The target is a translation initiation factor 3 C-terminal domain-containing protein from a marine metagenome.

Target sequence: MEVGPGMKPPVCKIVDYGKLKYEEKKKQQQSKKKQHVVKLKEIRLRPRIDEHDLMTKLNRGRKFLEDGAKLKITLMFRGRELSRIDLGKLVMDRVLEELADVAEVEKDIPLEGRRMSIILNAK

Starting nanobody binder, numbered sequentially along the chain: QVQLVESGGGLVQAGGSLRLSCAASGNIYSIWFMGWYRQTPGSQRELVATIAGIDPDYAGNTNYVDSVKGRFTISGDNAKNTVYLQMSSLKPEDTAVYYCNLYGRTIISSRLEDYWGQGTQVTVSS

This is the structural model for those sequences.
Amino acid sequence: MEVGPGMKPPVCKIVDYGKLKYEEKKKQQQSKKKQHVVKLKEIRLRPRIDEHDLMTKLNRGRKFLEDGAKLKITLMFRGRELSRIDLGKLVMDRVLEELADVAEVEKDIPLEGRRMSIILNAK
Amino acid sequence: QVQLVESGGGLVQAGGSLRLSCAASGNIYSIWFMGWYRQTPGSQRELVATIAGIDPDYAGNTNYVDSVKGRFTISGDNAKNTVYLQMSSLKPEDTAVYYCNLYGRTIISSRLEDYWGQGTQVTVSS
């Protein structure tokens, strides 16, 4: 509940990074048991993706979610694109806005190397 | 709710230094970015510096606008949930309102969002 005094970005849930990590491991173990029936689909995006390509991919992502799959959205940065991380925010905001009616964020993975990701569940 | 509280602004002579602080609080689930933006009247808010999360193990996780490279340093303090902007060799053109930004998700939100502080004035006299 309370904000922990050594708040790290991952523990900005603030209460307990160890608890959060444990819950992730438990969820992963359950997902492995169900992998034979639950599909995970991935859509990869670039920070400078144009509107038409973005909507084409999001419409495909919407169909994946409507079919019961989980959807991973991965934003990939190359070279100089890291100087424009703000564009990545804009793309991710648009993804979440366009899929808000059919999806919820299950997990988010802040920037690691040159990638950031979210995993969406169908509502 | 996420609250960002800036401090450390003020009046300083050219060539001087200031250190801005921004303390984040509230029901924060994840932080993707924290950073500093600045704005002068009649202009759009300009990115100054960002840090991806506040994880010190990511060597390439900070970015700066060219005009402040070598003079400003962004850093984080996980123990205090705080990000800092150390500003050195200040110039009159650095005069602006500086805003803290956090991009992330709250415990109850299904979205990544921007959160903003109220701003702190930095004035550099010649």
């Amino acid at each position: 509940m309370e904000v922990g005094p050594g708040m790290k970005p991952p523990v900005c849930k603030i209460v307990d990074y160890g608890k959060l990590k444990y819950e992730e491991k438990k969820k992963q173990q359950q997902s492995k048991k169900k992998q034979h029936v639950v599909k995970l689909k991935e859509i990869r995006l670039r920070p400078r993706i144009d509107e038409h390509d973005l909507m084409t991919k999001l419409n495909r992502g919407r169909k994946f979610l409507e079919d019961g799959a989980k959807l991973k959205i991965t934003l990939m940065f190359r070279g100089r694109e890291l100087s424009r991380i703000d564009l990545g925010k804009l793309v991710m905001d648009r993804v979440l806005e366009e899929l808000a009616d059919v999806a919820e964020v299950e997990k988010d993975i802040p920037l690691e190397g040159r990638r950031m990701s979210i995993i969406l569940n169908a509502k | 709710q996420v609250q960002l509280v800036e401090s450390g602004g003020g009046l300083v002579q050219a060539g001087g230094s200031l250190r801005l602080s921004c303390a984040a609080s509230g029901n924060i689930y994840s932080i993707w970015f924290m950073g500093w933006y600045r704005q002068t009247p009649g202009s759009q808010r300009e990115l100054v510096a960002t840090i991806a999360g506040i994880d010190p193990d990511y060597a390439g996780n900070t970015n700066y606008v060219d005009s402040v490279k070598g003079r400003f340093t962004i850093s984080g303090d996980n123990a205090k949930n705080t990000v800092y902007l150390q500003m050195s060799s200040l110039k009159p053109e650095d005069t602006a309102v500086y805003y803290c930004n956090l991009y992330g998700r709250t415990i109850i939100s299904s979205r990544l969002e921007d959160y903003w502080g109220q701003g702190t004035q930095v004035t550099v006299s010649s």

All structures and binding effects described here are computational predictions, not experimental measurements.

## Design 1: I108T

The binder's Ile108, in CDR3, has no steady contact with the target. I108T is predicted to have a neutral influence on binding, and the starting design remains the incumbent. Although the pose shifts, threonine finds no partner either, which probably explains the indifference.

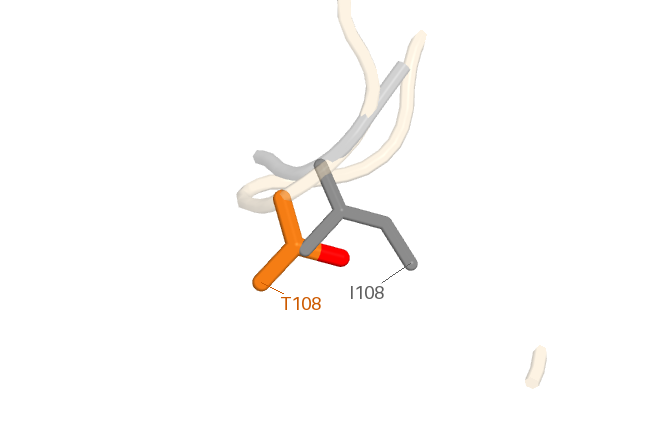
I108T, with no target residue near enough to draw; close-ups show old side chains in gray, new ones in orange and target residues in blue. Each close-up shows one of several predicted models, with close polar atoms joined by dashes; only those that persist from model to model count as bonds in the text.

## Design 2: Y58G

Tyr58, in the binder's CDR2, packs against and hydrogen-bonds to the target's Glu112. The Y58G change is predicted to help binding, and this design becomes the incumbent. Glycine makes no steady contact, but the binder shifts, bringing its Asn61 against the target's helical Leu82 and Ile85. The gain may come from this repositioning.

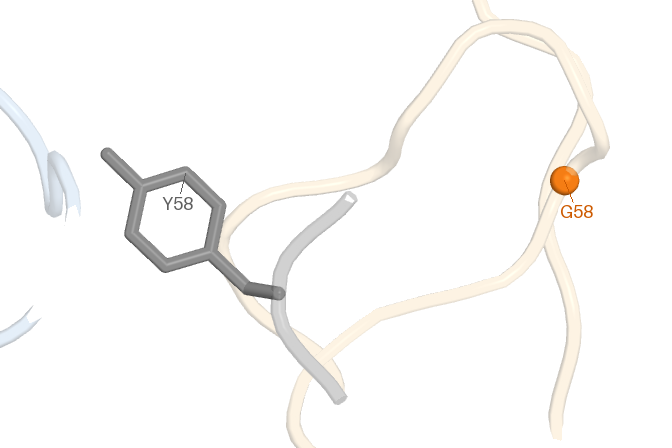
Y58G, with the old binder superposed on the new pose and no target residue near enough to draw.

## Design 3: R105N+S110R+R111F+L112V

In CDR3, Arg105 forms a salt bridge with the target's Asp108 and rests on Val105, Ser110 lies against Glu104 and pairs backbones with Val105, Arg111 grazes Ala100 and Val105, and Leu112 contacts Leu96. When these swaps enter the incumbent, predicted binding declines sharply. No reliable pose emerges. Losing the salt bridge may contribute, but the swaps cannot be separated.

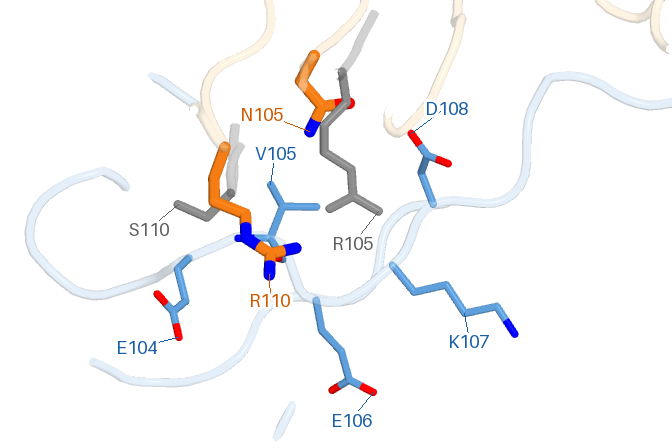
S110R and R105N beside target residues Glu104 to Asp108.

## Design 4: R105S

Here the binder's Arg105, partner of the target's Val105 and Asp108, changes alone. For this binder, R105S is expected to hinder binding. Serine hydrogen-bonds to Asp108, but the pose shifts and the binder's Ser110 loses its packing and backbone bond. A short, neutral side chain seems an incomplete substitute for a long, charged one.

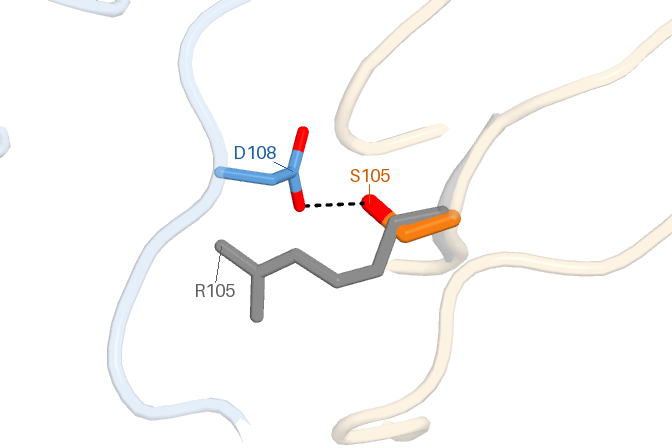
R105S near the target's Asp108, with the old binder superposed on the new pose.

## Design 5: Y103R+G104L+S110N+L112P

In CDR3, Tyr103 lies against the target's Lys89 and hydrogen-bonds to Asp93, Gly104 has no steady partner, Ser110 meets Glu104 and Val105, and Leu112 meets Leu96. The predicted effect on target binding is strongly unfavorable. The complex cannot be modelled with confidence. Arginine near Lys89 or a backbone-restricting proline could be responsible, though neither is isolated.

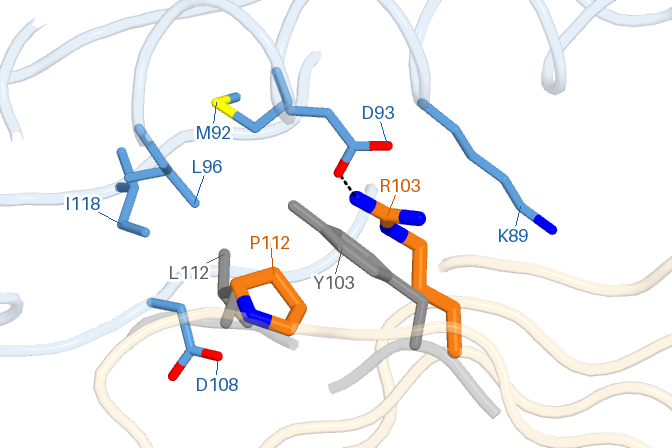
Y103R and L112P with target residues including Lys89, Asp93 and Leu96.

## Design 6: L112A

The binder's Leu112 rests on Leu96 of a target helix. With L112A, binding is expected to fall far below the incumbent's. No dependable pose is found, which suggests that a methyl group is too small to maintain this hydrophobic contact.

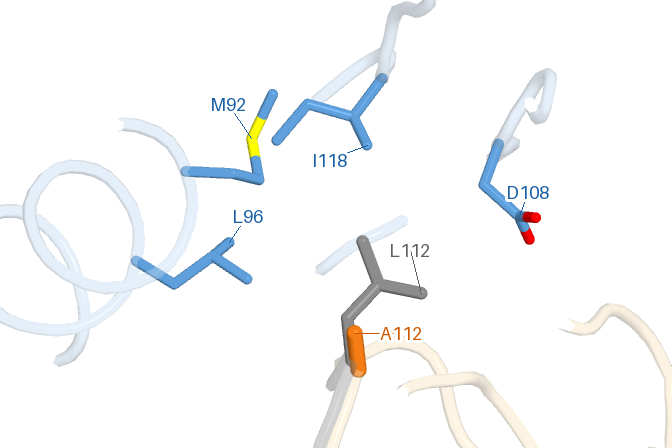
L112A superposed on the earlier pose, near the target's Met92, Leu96, Asp108 and Ile118.

## Design 7: S30Y

Ser30, in CDR1, hydrogen-bonds to the target's Asp108. S30Y is predicted to strongly disfavor binding. The binder's placement becomes uncertain. Tyrosine retains a hydroxyl, but carries it on a large ring that probably cannot reproduce serine's close approach.

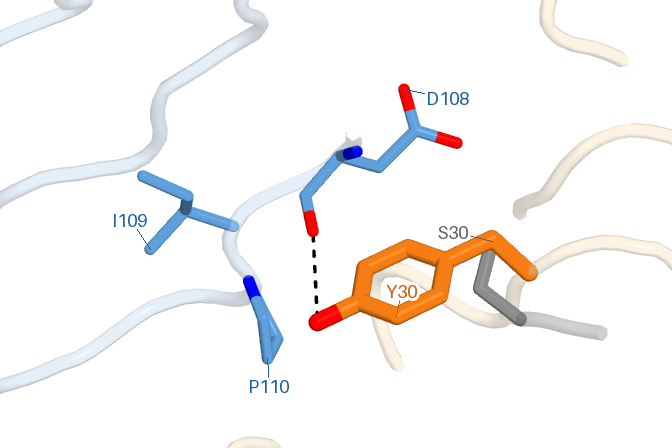
S30Y beside the target's Asp108, Ile109 and Pro110.

## Design 8: L112W

The binder's Leu112, which contacts the target's Leu96, now becomes tryptophan. The L112W change is predicted to hurt binding severely, leaving no credible pose. The indole may be too bulky for a site where the binder's Trp32 already covers the target's nearby Met92 and Ile118.

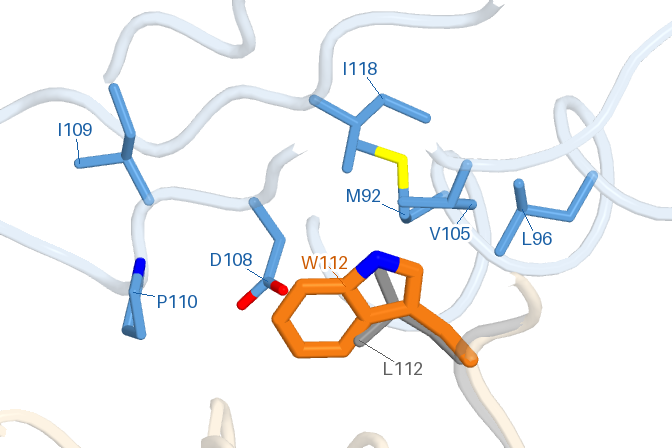
L112W superposed on the earlier pose, among target residues including Met92, Leu96, Asp108 and Ile118.

## Design 9: F33S

Phe33, in CDR1, lies against the target's Ile85 and Lys89. When F33S is introduced, modelled binding declines steeply. Serine makes no steady contact, and the pose shifts, with the binder's Ala52 replacing Asn61 against Ile85. The ring probably provides nonpolar coverage that a small polar residue cannot.

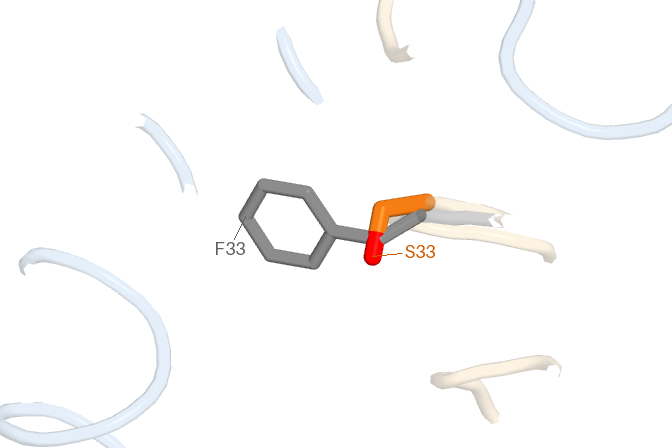
F33S, with the old binder superposed on the new pose and no target residue near enough to draw.

## Design 10: D114Y

Asp114, in CDR3, forms a salt bridge with the target's Lys89 but sits near the like-charged Asp93. For this binder, D114Y is predicted to hinder binding greatly. Tyrosine packs against both residues and hydrogen-bonds to Asp93, while the binder's Tyr37 gains a bond to Lys89. The charge pair is apparently worth more than these additions and the relief of repulsion.

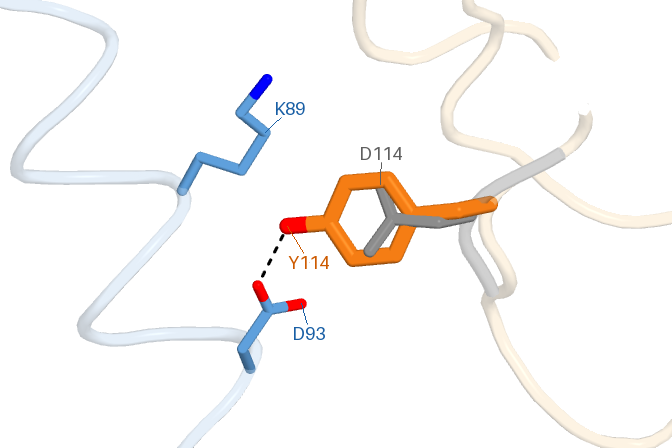
D114Y with the target's Lys89 and Asp93.

## Design 11: R105Y

This swap puts an aromatic ring in place of the binder's Arg105, which touches the target's Val105 and pairs with Asp108. The computed effect on binding is highly unfavorable. Tyrosine reaches both residues, but the salt bridge disappears, as does the binder's Ser110 hold on Glu104 and Val105. Serine incurred the same losses, suggesting that arginine supplies charge and also positions the loop.

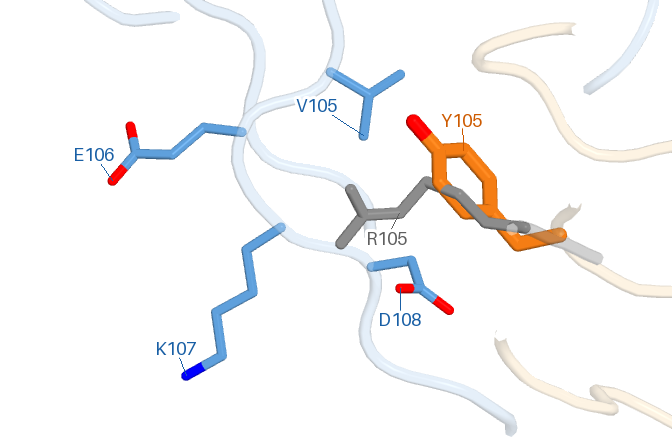
R105Y beside target residues Val105 to Asp108.

## Design 12: S30D

The binder's Ser30, hydrogen-bonded to the target's Asp108, now becomes aspartate. With S30D, binding is expected to decrease greatly relative to the incumbent. No trustworthy pose results, plausibly because a hydrogen-bond donor gives way to a negative charge facing another.

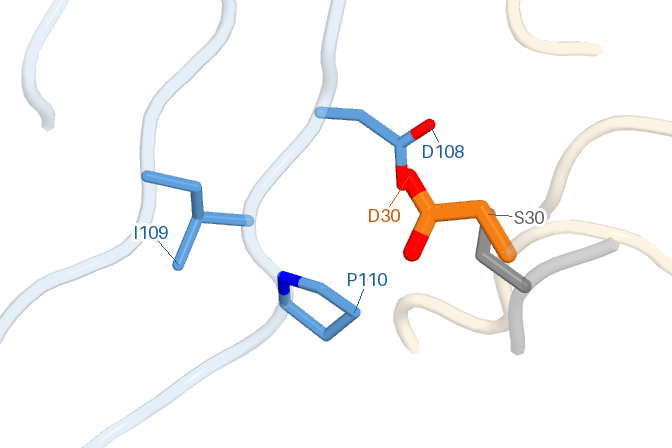
S30D superposed on the earlier pose, beside the target's Asp108, Ile109 and Pro110.

## Design 13: W32Y+F33W+Y103D+S110P

The binder's Trp32 spans the target's Met92, Asp108 to Pro110, and Met116 to Ile118. Phe33 and Tyr103 contact the helix around Lys89, and Ser110 pairs backbones with Val105. Together these swaps are predicted to disfavor binding heavily, and the pose is unresolved. Aspartate could repel the target's Asp93, and proline lacks a backbone hydrogen to donate, but no single cause is established.

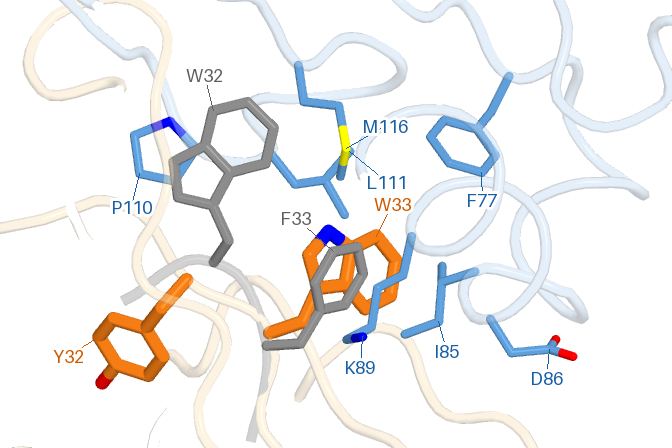
W32Y and F33W superposed on the earlier pose, near target residues including Ile85, Lys89, Leu111 and Met116.

## Design 14: G53E

Gly53, in CDR2, only brushes the target's Leu111. The G53E change is predicted to hurt binding badly, and no convincing pose remains. Glutamate may crowd this target loop, repel its Glu112, or disturb a backbone shape that needs glycine.

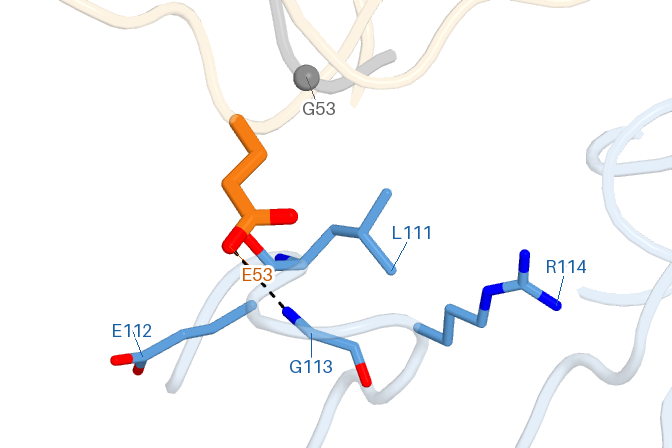
G53E beside target residues Leu111 to Arg114.

## Design 15: I31V

Ile31, in CDR1, makes glancing contact with the target's Pro110. When I31V enters the incumbent, predicted binding improves, and the swap is carried forward. Valine meets the target's Ile14 in a shifted pose. The binder's Trp32 gives up Ile109, Pro110 and Ser117 but gains a backbone hydrogen bond with Leu111, against which Phe33 now packs. The smaller residue may let CDR1 settle against this loop.

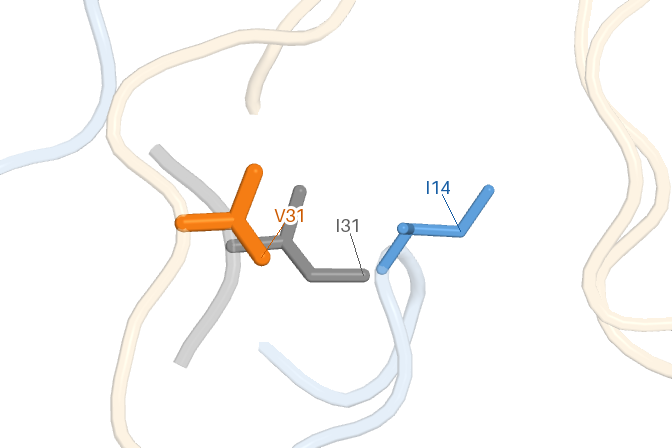
I31V near the target's Ile14, with the old binder superposed on the new pose.

## Design 16: L102A

Leu102, in CDR3, scarcely reaches the target's Ile14. For this binder, L102A is expected to hinder binding substantially. Alanine has no steady contact, and the pose shifts, restoring the former contacts of the binder's Trp32 and undoing the new ones with the target's Leu111. Leucine's slight direct contact hardly explains this, so it may support the binding loops.

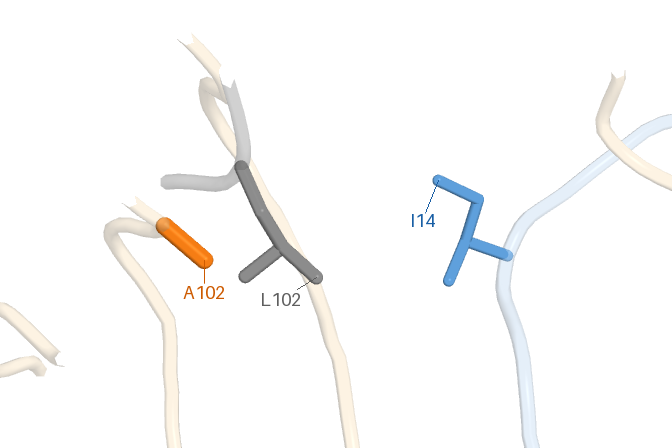
L102A near the target's Ile14.

## Design 17: W32L+I54L+G58Y+L112F

The binder's Trp32 covers the target's Met92, Asp108, Met116 and Ile118, hydrogen-bonding to Asp108 and the Leu111 backbone. Ile54 rests on Val15, Gly58 has no steady partner, and Leu112 now only skims Leu96. The predicted effect on binding is favorable, and this design becomes the incumbent.

In the shifted pose, Leu32 keeps Met116 and the backbone bond, while Phe112 packs against Leu96 and takes over Met92, Asp108 and Ile118. Leu54 grazes Ile14, and the restored Tyr58 contacts Ile14 and Glu112. Shrinking position 32 may make room for a ring at 112, which would fit the poor prediction for Trp112 alongside Trp32. No swap can be credited individually.

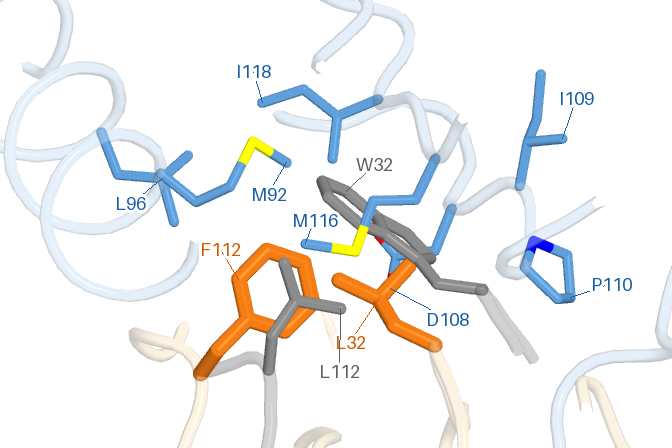
W32L and L112F with target residues including Met92, Leu96, Asp108, Met116 and Ile118.

## What the predictions favor

Design 17 is the best overall, with a confidently modelled interface and far better predicted binding than the start. Its net swaps are I31V+W32L+I54L+L112F.

Final sequence: QVQLVESGGGLVQAGGSLRLSCAASGNIYSVLFMGWYRQTPGSQRELVATIAGLDPDYAGNTNYVDSVKGRFTISGDNAKNTVYLQMSSLKPEDTAVYYCNLYGRTIISSRFEDYWGQGTQVTVSS

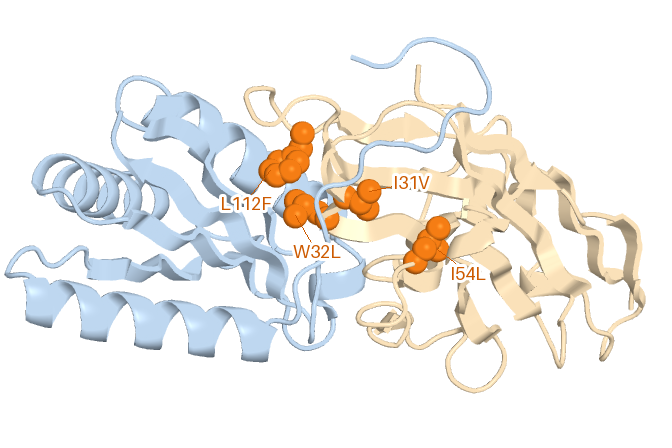
The final complex, with the target in pale blue, the binder in pale orange and side chains that differ from the start as orange spheres.

The predictions favor nonpolar coverage between the target's helix and strands. Binder Phe33 covers Ile85, Lys89, Leu111 and Met116, while Phe112, accompanied by the smaller Leu32, covers Met92, Leu96 and Ile118. Around these sit polar anchors: a small hydroxyl at binder position 30 and arginine at 105 for the target's Asp108, and aspartate at 114, with Tyr103 alongside, for Lys89. Backbone bonding to the target's Leu111 accompanies the better designs, as do valine at binder position 31 and leucine at 102. The preference at 58 appears to depend on its surroundings.

The changes to avoid in the binder are those that break either salt bridge, put bulk or negative charge at 30, place glutamate at 53, strip back the side chains at 33, 102 or 112, or add tryptophan at 112 while Trp32 remains.